A minibinder at a helical surface of the UPF0178 protein DDY78_11080

A phenylalanine on a loop, with aspartates for neighbours, marked a mostly helical site on the UPF0178 protein DDY78_11080 from the PVC group. A minibinder of 93 residues was modelled against this site, and each mutant was compared with the working design, the best sequence up to that point. All structures and changes in binding came from computer prediction, and none was measured at the bench.

Target sequence: MLTIFIDADACPVKDEIYRVARRYGVRVAVVANAPLRTPPDPLVELVVRPGFGTADDWIAEQAGPADVVVTADIPLAARCLAKGARVLDAKGRPFTESAIGGALATRELMNDLRQSGAVTGGPAPLTPKDRSRFLSKLDEAVNAGRRSDGL

Starting binder sequence: SAEERKKRVARALLQDAKNISNVIEKLLEQGIVNEQLVGKAVFPLRKVLYDAKKVIEELDDKELRRKLAEGIKRRERLVKKWERLKREAEARQ

The starting binder presented two helices. The first ran from target Ala78 and Ala82 toward Thr106, Leu109 and Met110. The second lay across target Phe52, Pro75 and Arg79, beside the acidic cluster of Asp56, Asp57 and Asp73.

Changing binder Asp16 to Tyr, in the first helix, was expected to enhance affinity. The aspartate had rested against target Gly102 and hydrogen-bonded to Thr106. The tyrosine gave up that bond but still touched Thr106, and it reached target Ile74 and Pro75. An aromatic ring probably suited these nonpolar side chains better than a carboxylate, which is costly to remove from water. Tyr16 entered the working design.

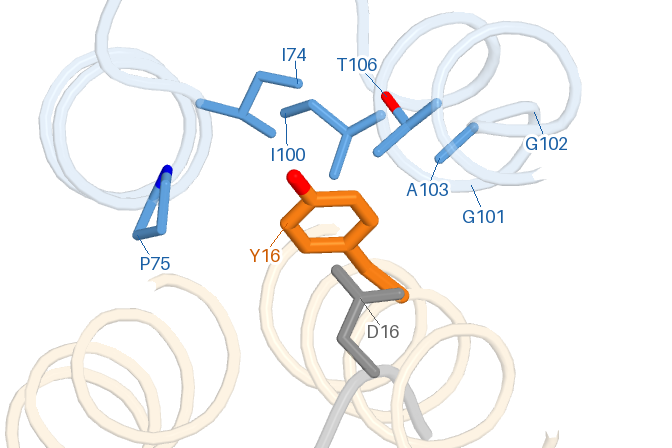
Binder Asp16 to Tyr, with the old side chain in gray, the new one in orange, and target residues including Ile74, Pro75, Gly102 and Thr106 in blue. Only one of the repeated predictions is pictured each time, with dashes for its possible hydrogen bonds; the text goes by what most predictions agree on, which may be fewer bonds.

In the second helix, binder Val55 to Ile left predicted affinity about where it was. Valine lay against target Arg79, and isoleucine, longer by one carbon, reached Ala78 as well. The small gain in nonpolar contact apparently counted for little, and Val55 stayed.

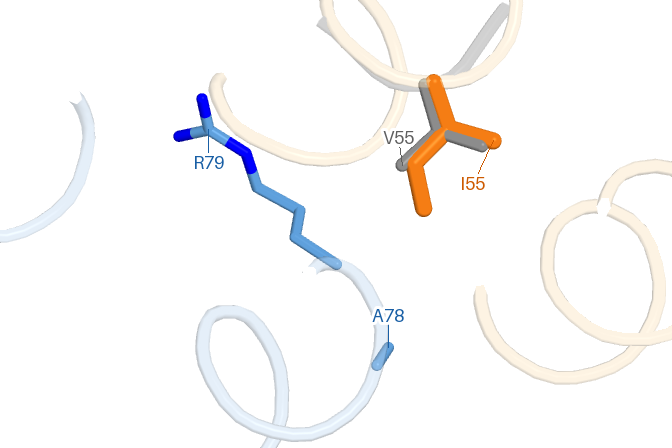
Binder Val55 to Ile beside target Ala78 and Arg79.

Binder Val9 to Arg was expected to reduce affinity greatly. The valine had fitted against target Ala78, Leu81 and Ala82, whereas the mutant could not be placed reliably on the target, so its contacts were unknown. A long, charged side chain was probably hard to accommodate on this close-fitting nonpolar patch. The working design kept Val9.

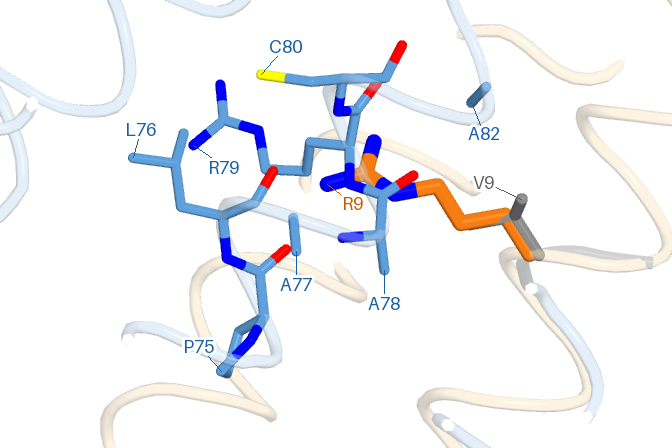
Binder Val9 to Arg, overlaid on the earlier design's pose, near target Pro75, Ala78, Arg79 and Ala82.

With binder Lys47 to Phe, a large loss of affinity was predicted. The lysine had leaned on target Phe52 while forming salt bridges with Asp56 and Asp73. Phenylalanine kept only the contact with Phe52, and the salt bridge from binder Lys54 to target Asp57 also disappeared. Pairing aromatic rings seemed a poor exchange for a positive charge among the aspartates, and Lys47 was retained.

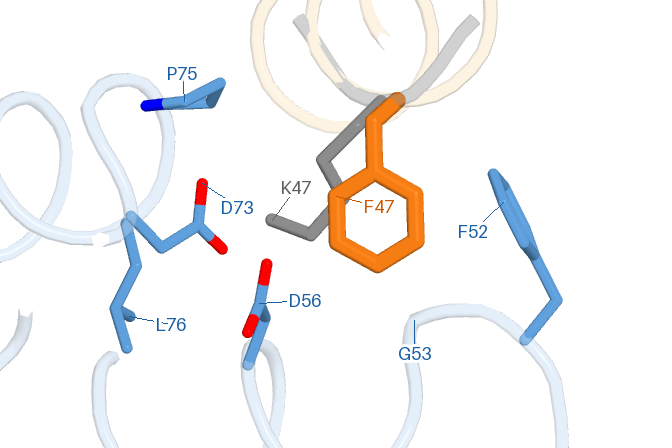
Binder Lys47 to Phe with target Phe52, Asp56, Asp73 and Pro75.

One helical turn along, binder Asp51 to Ala was expected to enhance affinity greatly. The aspartate had made a salt bridge with target Arg79, but it also sat close to the like charges of Asp56 and Asp73. Alanine preserved the packing against target Pro75 and Arg79 without any charge, so relief from repulsion probably outweighed the lost ion pair. Elsewhere, binder Phe43 met target Phe52 and binder Val55 met target Ala82, while binder Leu13 and Val48 left target Pro75 and binder Lys47 lost its bridge to Asp56. Ala51 was carried forward.

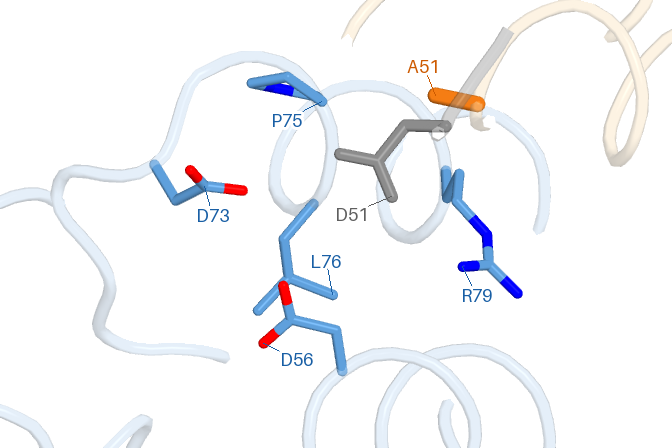
Binder Asp51 to Ala among target Asp56, Asp73, Pro75 and Arg79.

At the same position, binder Ala51 to Lys sharply reduced the expected affinity. Alanine's fit against target Pro75 and Arg79 gave way to a complex with no dependable arrangement. Although lysine might have complemented the nearby aspartates, it may have been too long for the space or been repelled by Arg79. Ala51 remained.

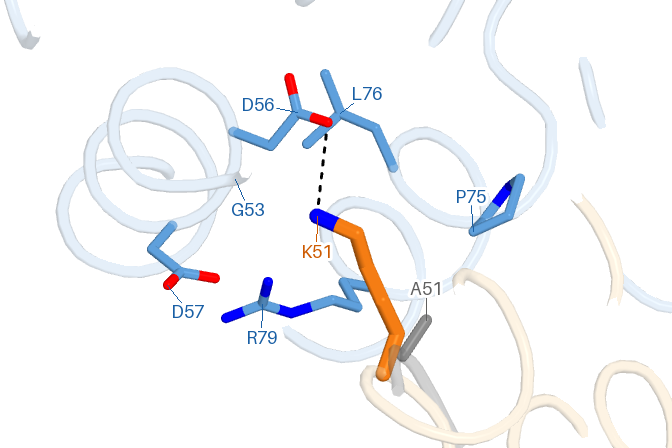
Binder Ala51 to Lys near target Asp56, Asp57, Pro75 and Arg79.

Near the start of the first helix, binder Arg5 to Pro was expected to lower affinity by a wide margin. The arginine had hydrogen-bonded to the backbone of target Leu81 and Ala82 and lain against Ala82 and Gly84. Proline merely grazed target Glu97, and binder Phe43 parted from target Phe52. Either the lost contacts or proline's effect on the local backbone could have been responsible, and this mutant did not separate the two. It was set aside.

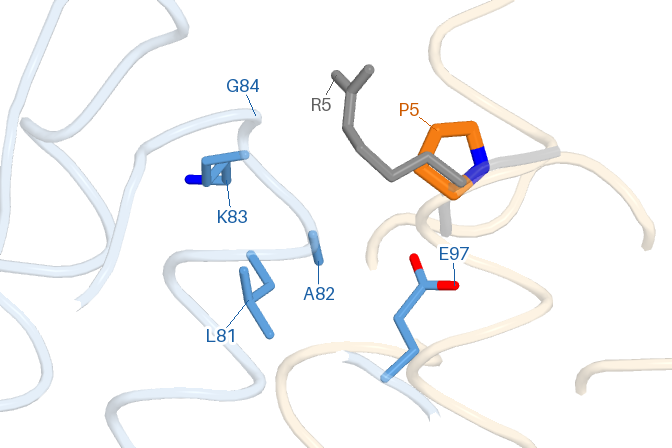
Binder Arg5 to Pro with target Leu81, Ala82, Gly84 and Glu97.

Binder Val9 to Pro made no appreciable difference to predicted affinity. Proline touched the same target residues as valine, namely Ala78, Leu81, Ala82 and Glu97, which suggested that a compact nonpolar side chain was enough here, even one that often disturbs helices. Binder Ala41 gained contact with target Leu113, while binder Arg5 lost its hydrogen bonds to the target backbone and binder Glu58 its salt bridge to target Lys83. Val9 was kept.

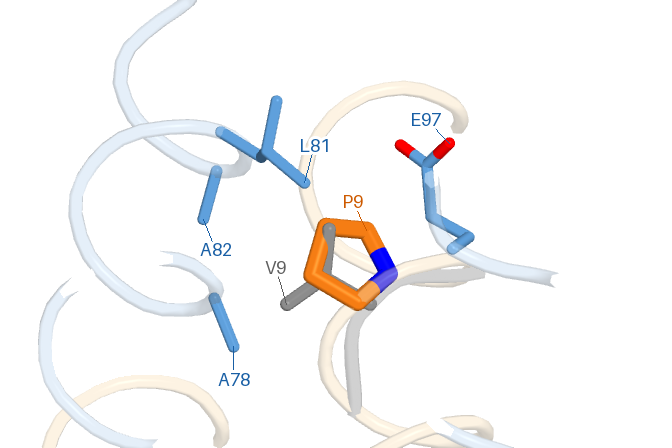
Binder Val9 to Pro against target Ala78, Leu81, Ala82 and Glu97.

For binder Lys6 to Ile, affinity was expected to hold steady. Both side chains only brushed target Ala82, so the position probably lay too far toward the rim for its chemistry to matter. The substitution was not adopted.

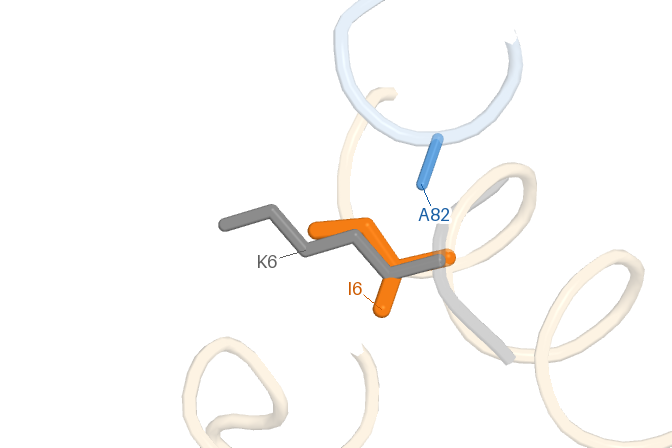
Binder Lys6 to Ile next to target Ala82.

A mutant combining binder Leu13 to Tyr, Lys40 to Arg and Ala51 to Trp was expected to reduce affinity severely. Leu13 had contacted target Ala78, Lys40 target Leu113, and Ala51 target Pro75 and Arg79. No trustworthy placement emerged for the mutant. Crowding by tryptophan was plausible, given the result with lysine at position 51, but all three side chains had grown and none could be singled out. The working design was unchanged.

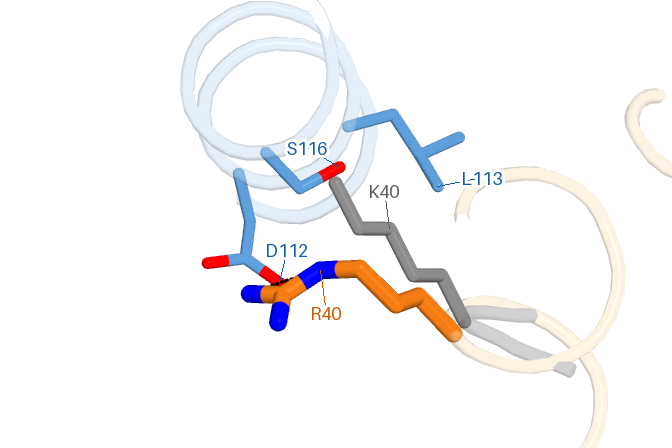
Binder Lys40 to Arg with target Asp112, Leu113 and Ser116.

Farther along the first helix, binder Val23 to Glu enhanced the predicted affinity. Valine had rested on target Leu109 and Met110. Glutamate kept the Met110 contact and formed a salt bridge with target Arg114, while binder Pro44 came against Leu109. Its methylene groups could apparently cover the edge of the nonpolar surface as its carboxylate reached the charge beyond. Glu23 joined the working design.

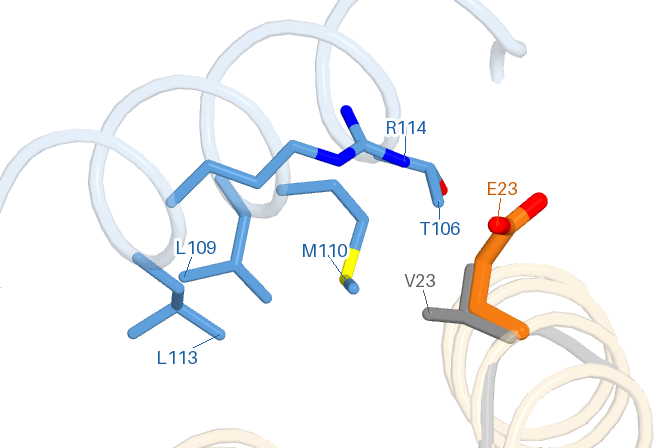
Binder Val23 to Glu alongside target Leu109, Met110, Leu113 and Arg114.

Made together, binder Val42 to Ala, Lys47 to Arg and Val55 to Ile were expected to enhance affinity. Position 42 had no lasting contact with the target in either form. Arg47 kept lysine's contacts with target Phe52, Pro75 and Asp73 and added a salt bridge to Asp56, while Ile55 added target Ala78 to Arg79 and Ala82. The broad guanidinium group may have spanned the aspartates better, and Ile55 had been neutral in an earlier background, but the gain could be assigned only to the set.

Contacts also shifted at a distance. Binder Ile24 met target Met110, binder Leu37 met target Leu113, and binder Asn19 moved its hydrogen bond from target Thr106 to the backbone of Gly101. Binder Arg5 lost its bond to target Leu81, and binder Ala12 left target Ile100. All three substitutions were carried forward.

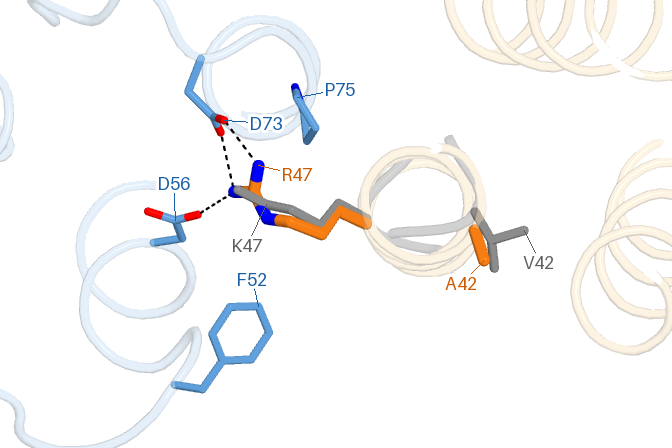
Binder Lys47 to Arg and Val42 to Ala, shown with target Phe52, Asp56, Asp73 and Pro75.

Binder Asn19 to Tyr brought a steep fall in expected affinity. Both residues touched target Thr106, but tyrosine lacked the hydrogen bond to the Gly101 backbone. Nearby, binder Gln15 lost target Gly101 and binder Tyr16 lost target Ile74. Binder Arg8 replaced Ala12 in packing against target Glu97, and binder Ala12 and Leu13 settled on target Ile100. The ring probably both removed a useful polar link and disturbed the seating of the first helix. Asn19 stayed.

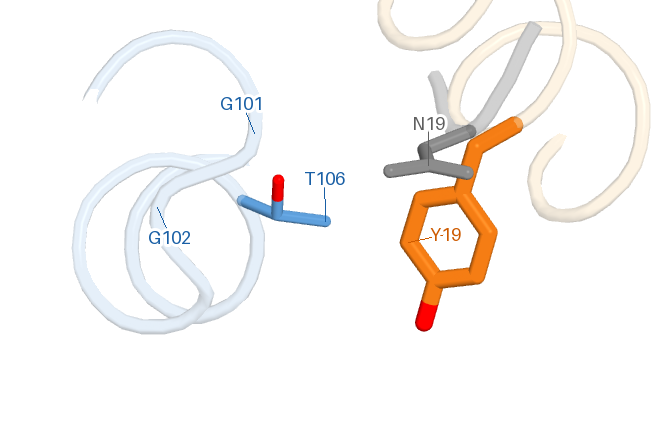
Binder Asn19 to Tyr near target Gly101, Gly102 and Thr106.

Changing binder Arg5 to Leu was expected to leave affinity much the same. Leucine still lay against target Ala82, though without arginine's backbone hydrogen bond or its contact with Gly84. That bond thus appeared dispensable, and the earlier penalty for proline more likely reflected lost packing on Ala82 or a local distortion of the helix. Arg5 was retained.

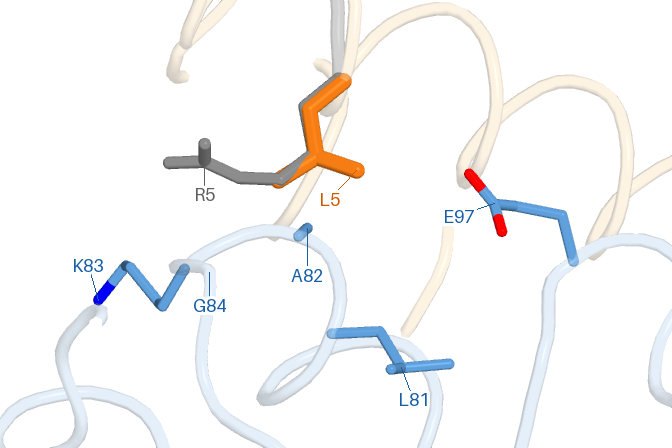
Binder Arg5 to Leu beside target Leu81, Ala82, Lys83 and Gly84.

Binder Phe43 to Asp had little effect on predicted affinity. The phenylalanine had touched target Phe52, whereas the aspartate made no persistent contact with the target. This aromatic pairing therefore seemed to contribute little, and the substitution was not taken up.

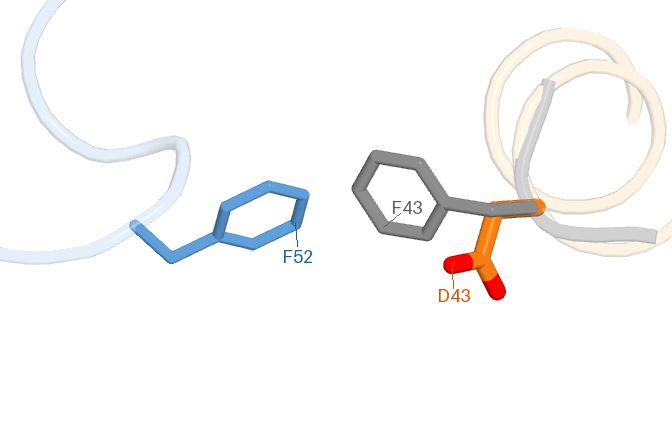
Binder Phe43 to Asp with target Phe52.

The best design overall differed from the start by Tyr16, Glu23, Ala42, Arg47, Ala51 and Ile55. Its interface was modelled with confidence, and it was expected to bind far more strongly than the starting design.

Final binder sequence: SAEERKKRVARALLQYAKNISNEIEKLLEQGIVNEQLVGKAAFPLRRVLYAAKKIIEELDDKELRRKLAEGIKRRERLVKKWERLKREAEARQ

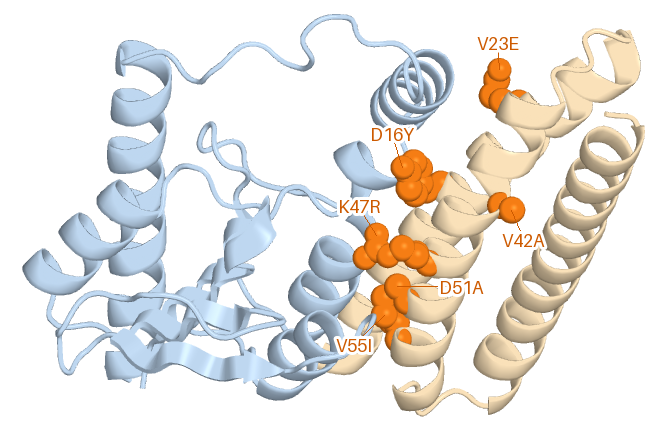
The whole final complex, with the target in pale blue, the binder in pale orange and the side chains that differ from the start as orange spheres.

On the binder's second helix, the predictions favored a positive side chain at position 47, facing target Asp56 and Asp73, and a small neutral one at position 51, over target Pro75 and Arg79. On the first helix they favored a compact nonpolar residue at position 9, tyrosine at 16 against target Ile74, and a modest hydrogen-bonding residue such as asparagine at 19. Glutamate was preferred to valine at 23, beside target Met110, although its salt bridge to Arg114 was absent from the final model. Binder positions 6 and 43 tolerated the changes tried. The choices predicted to harm binding were proline at 5, arginine at 9, tyrosine at 19, phenylalanine at 47, and a charged side chain of either sign at 51.